# Tuning a minibinder against a PPOX class F420-dependent oxidoreductase

The target was a PPOX class F420-dependent oxidoreductase from Acrocarpospora, or possibly one domain of that protein. Its binding site combined strands, loops and helices, with hydrophobic side chains lying among charged ones, many of them acidic.

Target sequence: MSGSQLGGEGGYVGAMEQREARERFLRARAGVLGTGGSDDGPHLVPIVFVVEGDVIAFAVDHKPKRTKDLRRLRNIARDDRVCVLVDHYEEDWTRLWWVRADGRAGVVEDAGVQEEWIGRLVERYEQYREQRPEGPVVAISVERWRGWSYQALDE

The starting design was a 68-residue minibinder with three helices, the first of which made most of the contacts.

Starting sequence: MSMRSLMLMVKTLIEIARRKAEKNDSPYTKEVIRKAAEVLREAAGSEPSPEIMEELREAFRELKRVLR

The two are predicted to dock like this:
């Protein structure tokens, strides 16, 4: 009854259920990692990743070509709260969506655990099959999968 | 979820919790420990082989050590 004649305002924040947000995240091939913990404000970098359950993992090149790779490790050490955003843009705006995983990041230093994650990355990405990442691996323990889609907002 | 995936998750979460405990970062350690315990209970409840059950017991002992 509330808002039925006025187009309804309820529920737009929860338009995408956590399970659906996770499923869209899993299908994505890349996302943007957000970190804090820097005096310079928030830091954003693109990542490729694999997911098992509610854990997201990605590799950091051990021979950093740029200072930015070292910065994300320092940011996580100072403040482990991170997010990863995946979005979909196209000109038909009724098909827009985004999903975001919010969680806590840590560096995986156990060689066996690191190699398991690297193996999964190599399976998923051809570039890693050609140039295997050496790590370290960063793992994110996801606390929330959130998302929004335009069509659910119109409902 | 496969048992291999569950074991990878458990080992990863314990590693993260151990590193945070070493840095005296206790508020975040409790949440990661809680997730590790949840995955351990799921793995144990799936009637794993005796070999995998021994791995689960070692993971549980390690989780207890992180709590101290």
């Amino acid at each position: 009854m509330s808002g039925s004649q006025l187009g309804g305002e309820g529920g737009y924040v929860g338009a995408m259920e956590q399970r659906e947000a996770r499923e869209r995240f899993l299908r994505a091939r890349a996302g943007v990692l957000g970190t804090g913990g820097s005096d310079d404000g928030p830091h954003l970098v693109p990542i490729v990743f694999v997911v098992e359950g509610d854990v997201i993992a990605f590799a950091v090149d051990h021979k950093p070509k740029r200072t930015k790779d070292l910065r994300r490790l320092r940011n996580i050490a100072r403040d482990d709260r991170v997010c990863v955003l995946v979005d979909h843009y196209e000109e038909d705006w009724t098909r827009l969506w985004w999903v975001r995983a919010d969680g806590r990041a840590g560096v995986v230093e156990d060689a066996g655990v690191q190699e398991e994650w690297i193996g999964r990355l190599v399976e998923r990405y051809e570039q890693y099959r050609e140039q295997r990442p050496e790590g370290p691996v960063v793992a994110i323990s996801v606390e929330r999968w959130r998302g929004w889609s335009y069509q659910a907002l119109d409902e | 979820m496969s048992m291999r995936s569950l074991m990878l998750m458990v080992k990863t979460l314990i590693e993260i919790a151990r590193r945070k405990a070493e840095k005296n970062d206790s508020p975040y350690t409790k949440e990661v420990i809680r997730k590790a315990a949840e995955v351990l209970r799921e793995a144990a409840g799936s009637e794993p082989s005796p070999e995998i059950m021994e791995e689960l017991r070692e993971a549980f002992r390690e989780l207890k050590r992180v709590l101290r």

All structures and binding outcomes here were computed from models, and none was measured. Each design was made from the best design so far and compared with it. Mutations always refer to the binder.

## 1. Met9Glu/Glu15Phe

Met9Glu/Glu15Phe left predicted binding about the same. In the first helix, Met9 had rested against the target's Glu52 and Gly53. The new glutamate kept the Gly53 contact and formed a hydrogen bond with the backbone of target Asp54.

Glu15 had touched target Val108 and hydrogen-bonded to the backbone of Glu109, close to that residue's own negative charge. Phenylalanine gave up the bond and the likely repulsion, and lay across target Val107, Val108 and Glu109. The two mutations may have been individually neutral or may have offset each other. The starting design was retained.

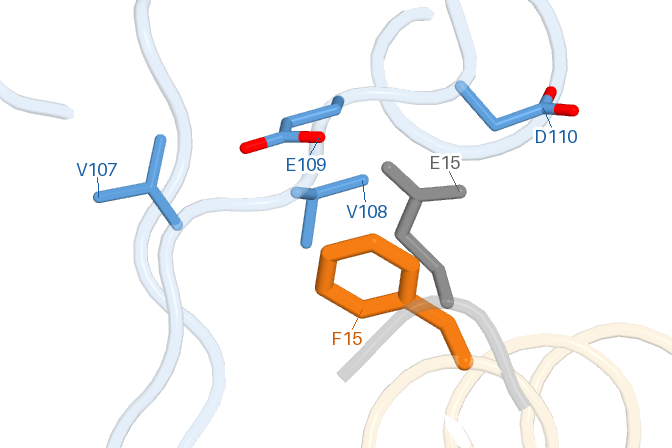
Glu15Phe is shown beside target Val107, Val108, Glu109 and Asp110, with the old side chain in gray, the new one in orange and the target's residues in blue. Throughout, dashed lines are the polar contacts of just the one model drawn; the text counts only contacts that most of the models share.

## 2. Leu8Ile/Lys23Phe

Leu8Ile/Lys23Phe ranked worse. Both positions were in the first helix, where Leu8 had nestled against the target's Glu116, Trp117 and Arg120, and Lys23 had only grazed target Ala77. Neither new side chain could be placed reliably, so the contacts offered no explanation. Isoleucine branches closer to the backbone than leucine and might have fitted less well, but the effect could not be assigned to either mutation. Both were dropped.

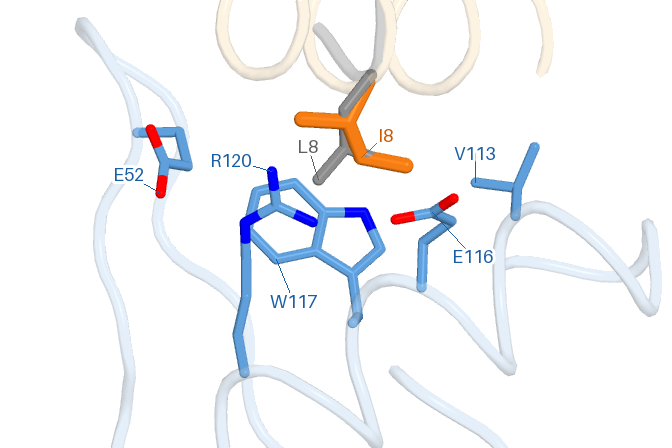
Leu8Ile is shown with target Glu52, Val113, Glu116, Trp117 and Arg120.

## 3. Met9Ala

Met9Ala was predicted to improve binding greatly. Where methionine had pressed on the target's Glu52 and Gly53, alanine made only faint contact with Glu52 and Val55. Elsewhere, binder Met1 reached target Gly53, Ser5 settled against Glu52, and Lys11 formed a salt bridge with Glu116. Binder Lys20 lost its hydrogen bond to the backbone of target Ala105, and Tyr28 left Arg104.

Methionine had probably been too bulky here, and a small side chain may have let the helix seat itself better. A residue can contact the target and still be in the way. This became the best design so far, and Ala9 was carried forward.

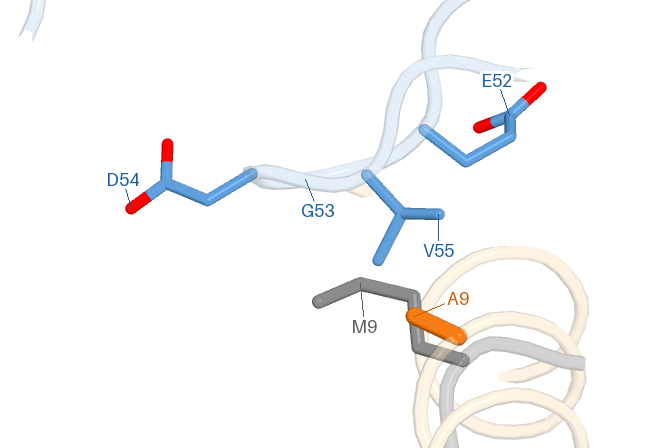
Met9Ala is shown with target Glu52, Gly53, Asp54 and Val55.

## 4. Ser5Gly

With Ser5Gly, the ranking was essentially unchanged. Near the start of the first helix, serine had leaned on the target's Glu52 and hydrogen-bonded to it. Glycine, which has no side chain, scarcely reached target Glu52 or Arg120. The bond therefore seemed to contribute little, perhaps because water could satisfy the same polar groups. Ser5 stayed.

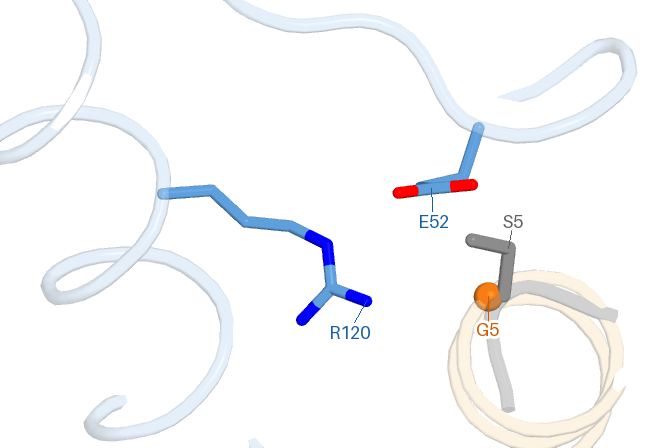
Ser5Gly is shown with target Glu52 and Arg120.

## 5. Arg68Trp

Arg68Trp was expected to hurt binding. The arginine at the binder's C-terminus had lain against target Glu143. Tryptophan kept that contact and extended to Gly103 and Arg104, while the backbone of binder Leu67 gained a hydrogen bond to target Arg104. Binder Ser5, however, no longer sat snugly against target Glu52.

Removing a positive charge near a glutamate may have been costly, or the large ring may have shifted the binder. The broader contact did not pay off in the model, and Arg68 was kept.

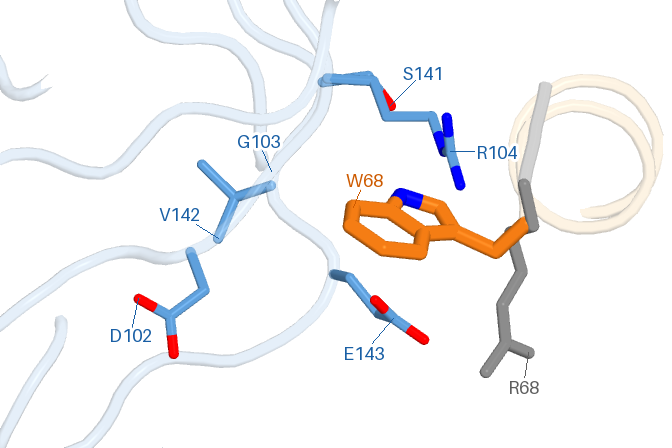
Arg68Trp is shown with target Asp102, Gly103, Arg104, Ser141, Val142 and Glu143.

## 6. Glu15Leu

Glu15Leu was predicted to destabilize the complex severely. Glutamate had lain along the target loop of Val108, Glu109 and Asp110, hydrogen-bonding to the backbone of the latter two. Leucine could not make those bonds and instead touched Asp110 and Val113.

The changes reached the third helix, where binder Phe60 lost target Asp54 and Val55, and Lys64 lost its salt bridge to Asp54. Meanwhile, binder Lys20, Tyr28 and Lys35 regained contacts seen in the starting design. This suggested that, in this particular sequence, the mutation moved the binder back toward its earlier placement. It was discarded.

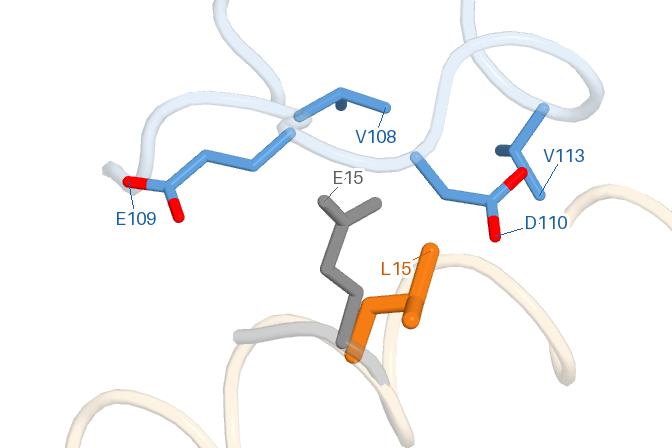
Glu15Leu is shown with target Val108, Glu109, Asp110 and Val113.

## 7. Met1Glu/Ile16Phe

Met1Glu/Ile16Phe was predicted to improve binding. At the N-terminus, methionine had touched the target's Gly53, whereas glutamate only brushed Arg22 and Gly53. In the first helix, Ile16 had contacted target Gly106, and phenylalanine spread over Gly106, Val107, Val108 and Ala139. Binder Arg4 also came to rest on target Arg120, while Lys64 lost its salt bridge to Asp54.

A flat aromatic ring suits a surface made of glycine and small hydrophobic residues, so Phe16 was a plausible source of the gain, although the paired change could not establish that. Both mutations joined Ala9 in the best design so far.

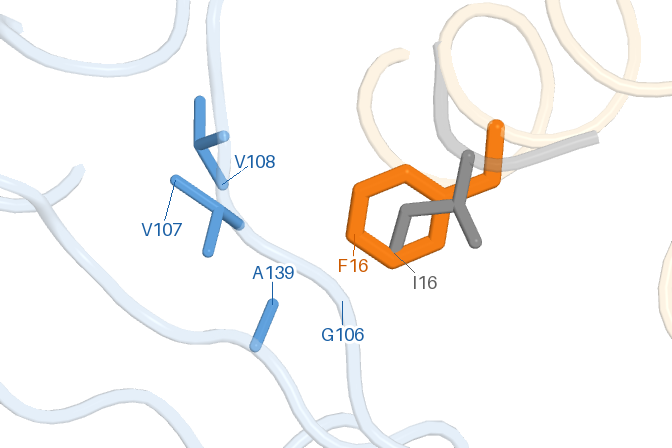
Ile16Phe is shown with target Gly106, Val107, Val108 and Ala139.

## 8. Leu13Gln

Leu13Gln ranked worse. This first-helix leucine had sat against the target's Ser141, and glutamine hydrogen-bonded to that serine instead. Binder Lys64 recovered its salt bridge to target Asp54, but Phe16 lost contact with Val107 and Val108. The new polar interactions apparently did not make up for leucine's fit and the disturbed packing nearby. Leu13 was retained.

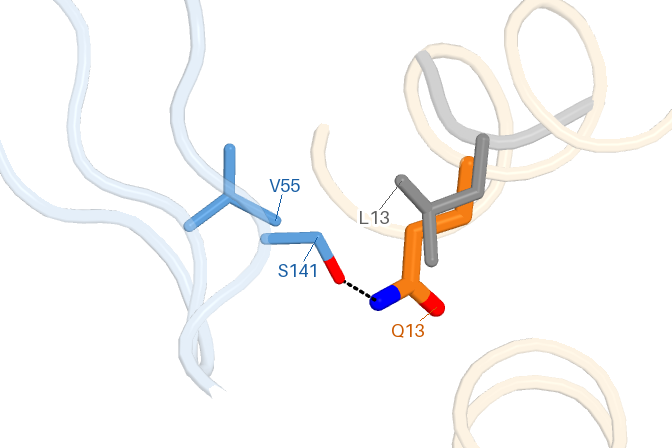
Leu13Gln is shown with target Val55 and Ser141.

## 9. Leu8Ala

Leu8Ala was predicted to impair binding sharply. Leucine had fitted against target Glu116, Trp117 and Arg120, while alanine hardly reached Trp117. Binder Arg4 also lost target Arg120, Phe16 lost Val107, and Glu15 now lay near the negative charge of Asp110 rather than Glu109.

The tryptophan ring and the carbon stems of its charged neighbors offered a hydrophobic seat, which alanine was probably too short to fill. Leu8 thus looked like an anchor, and it stayed.

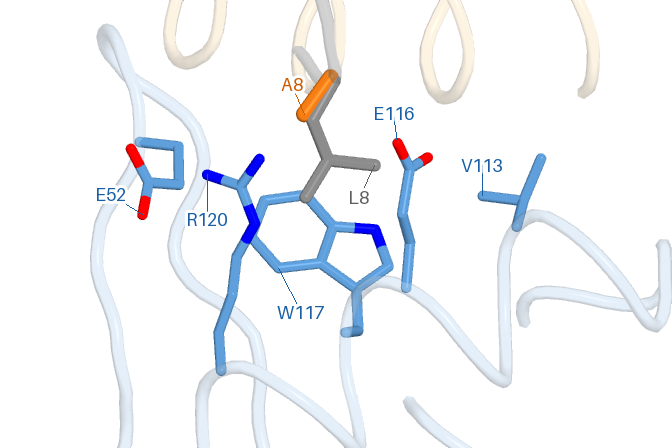
Leu8Ala is shown with target Glu52, Val113, Glu116, Trp117 and Arg120.

## 10. Glu1Gln

Glu1Gln made no appreciable difference to predicted binding. Glutamate had made only glancing contact with the target's Arg22 and Gly53, and the uncharged glutamine lay against Gly53. The negative charge at this terminal position appeared dispensable. Glu1 remained in the best design so far.

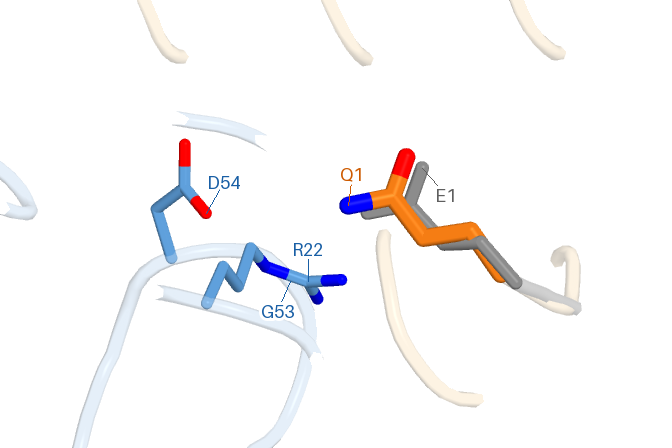
Glu1Gln is shown with target Arg22, Gly53 and Asp54.

## 11. Lys11His

Lys11His was expected to hurt binding. From the first helix, lysine had formed a salt bridge with target Glu116. Histidine, shorter and mostly uncharged at neutral pH, contacted Val113 instead, and binder Arg4 slipped away from target Arg120. The result suggested that a long, positive side chain suited this acidic neighbor better than a small ring. Lys11 was kept.

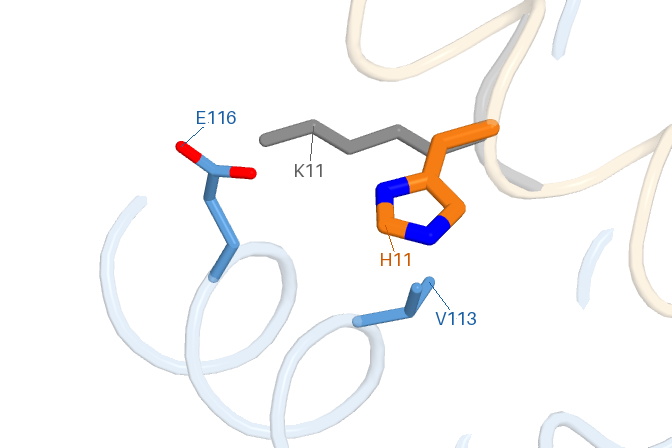
Lys11His is shown with target Val113 and Glu116.

## 12. Phe16Met

Phe16Met was predicted to destabilize the complex. Methionine left the target patch of Gly106, Val107, Val108 and Ala139 and touched Ala105 instead. Binder Leu13 gained contact with target Val55 and Lys64 bridged to Asp54, while Arg4 lost Arg120.

Since only this position changed, the comparison supported a real role for phenylalanine. Its broad ring seemed to cover the patch better than a narrow, flexible side chain that was also hydrophobic. Phe16 stayed.

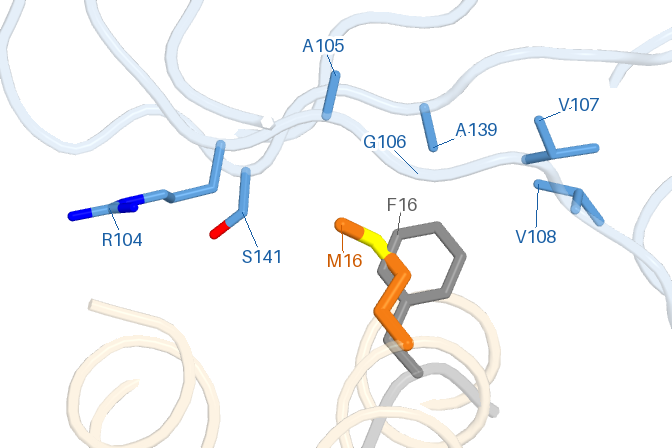
Phe16Met is shown with target Arg104, Ala105, Gly106, Val107, Val108, Ala139 and Ser141.

## 13. Leu13Phe

With Leu13Phe, the design ranked worse. The ring kept leucine's contact with target Ser141 and added Val55, but binder Phe60 lost contact with the adjacent Asp54. The larger side chain may have crowded this part of the interface. Together with the glutamine result, this pointed to a preference for a medium-sized hydrophobic residue, and Leu13 was retained.

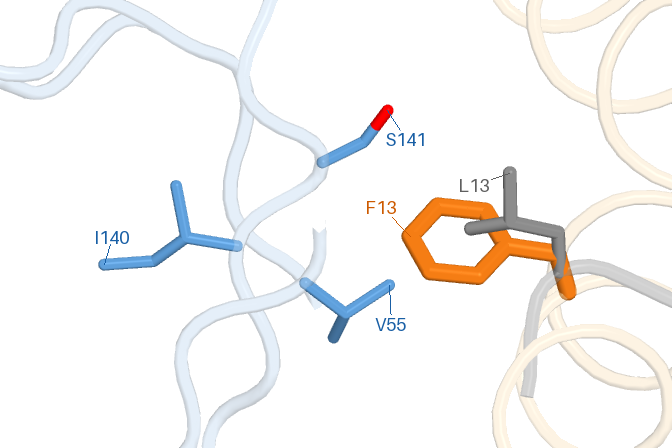
Leu13Phe is shown with target Val55, Ile140 and Ser141.

## 14. Glu1Asp

Glu1Asp ranked about level with the best design so far. Aspartate formed a salt bridge with the target's Arg22, which glutamate had only grazed. A salt bridge at a mobile chain end often adds little, because it competes with water and restricts motion. That would fit the similar outcomes for glutamate, glutamine and aspartate here. The mutation was not adopted.

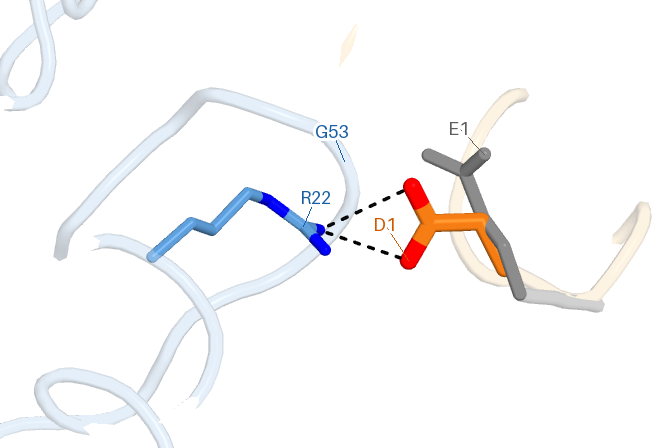
Glu1Asp is shown with target Arg22 and Gly53.

## 15. Ile14Val/Glu15Leu

Ile14Val/Glu15Leu was predicted to be roughly neutral. Neither isoleucine nor valine at position 14 of the first helix contacted the target consistently. Leu15 again gave up the hydrogen bonds to the backbone of target Glu109 and Asp110 and touched Asp110 and Val113. It also removed a negative charge near Glu109, while binder Phe16 lost target Val107 and Val108.

Glu15Leu had ranked far worse in design 6, so its effect apparently depended on the surrounding sequence. Glu1, Phe16 and Val14 were all new since then, and the contacts did not reveal which mattered. Neither mutation was carried forward.

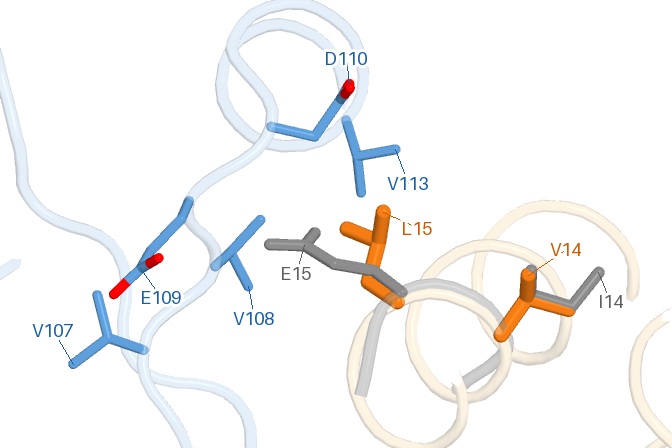
Glu15Leu, made together with Ile14Val, is shown with target Val107, Val108, Glu109, Asp110 and Val113.

## 16. Glu15Ala

Glu15Ala left the ranking much as it was. Alanine gave up glutamate's packing and hydrogen bonds along the target loop from Val108 to Asp110, keeping only a light touch on Asp110. Relief of the repulsion from target Glu109 may have balanced those losses. In this background, Glu15 seemed replaceable despite its extensive contacts, but with no predicted gain from alanine, it stayed.

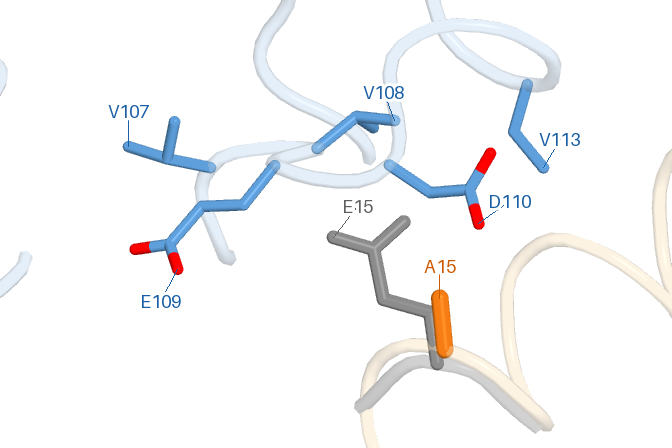
Glu15Ala is shown with target Val107, Val108, Glu109, Asp110 and Val113.

## The resulting binder

The best overall was design 7, which carried Met1Glu/Met9Ala/Ile16Phe. It ranked far better than the starting design, and its interface was predicted with confidence.

Final sequence: ESMRSLMLAVKTLIEFARRKAEKNDSPYTKEVIRKAAEVLREAAGSEPSPEIMEELREAFRELKRVLR

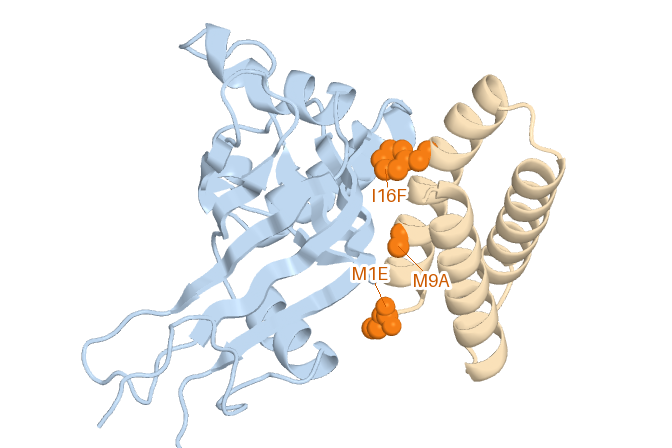
The whole final complex is shown with the target in pale blue, the binder in pale orange and the side chains that differ from the start as orange spheres.

## What this target wants from a binder

The predictions favored an interface carried by the binder's first helix. They called for leucine at position 8 against target Glu116, Trp117 and Arg120, and a broad aromatic ring at position 16 over Gly106, Val107, Val108 and Ala139. Between these, they favored a small alanine at position 9, a positive lysine at 11 for target Glu116, and a medium-sized leucine at 13 beside target Ser141.

Other contacts in the final model were never tested by mutation. These included binder Arg4 with target Glu123, Thr12 with Trp117, Arg19 with Glu109, and Phe60 with Asp54 and Val55. Positions 1 and 5 tolerated the changes tried there. Position 15 was tolerant in the final background, but leucine there had carried a large predicted cost in an earlier one.

The predictions argued against shrinking Leu8, keeping a bulky methionine at 9, replacing Lys11 with histidine, making position 13 polar or aromatic, exchanging Phe16 for methionine, or putting tryptophan at 68. Overall, they favored side chains sized to their own patch of the target over those that simply added contacts.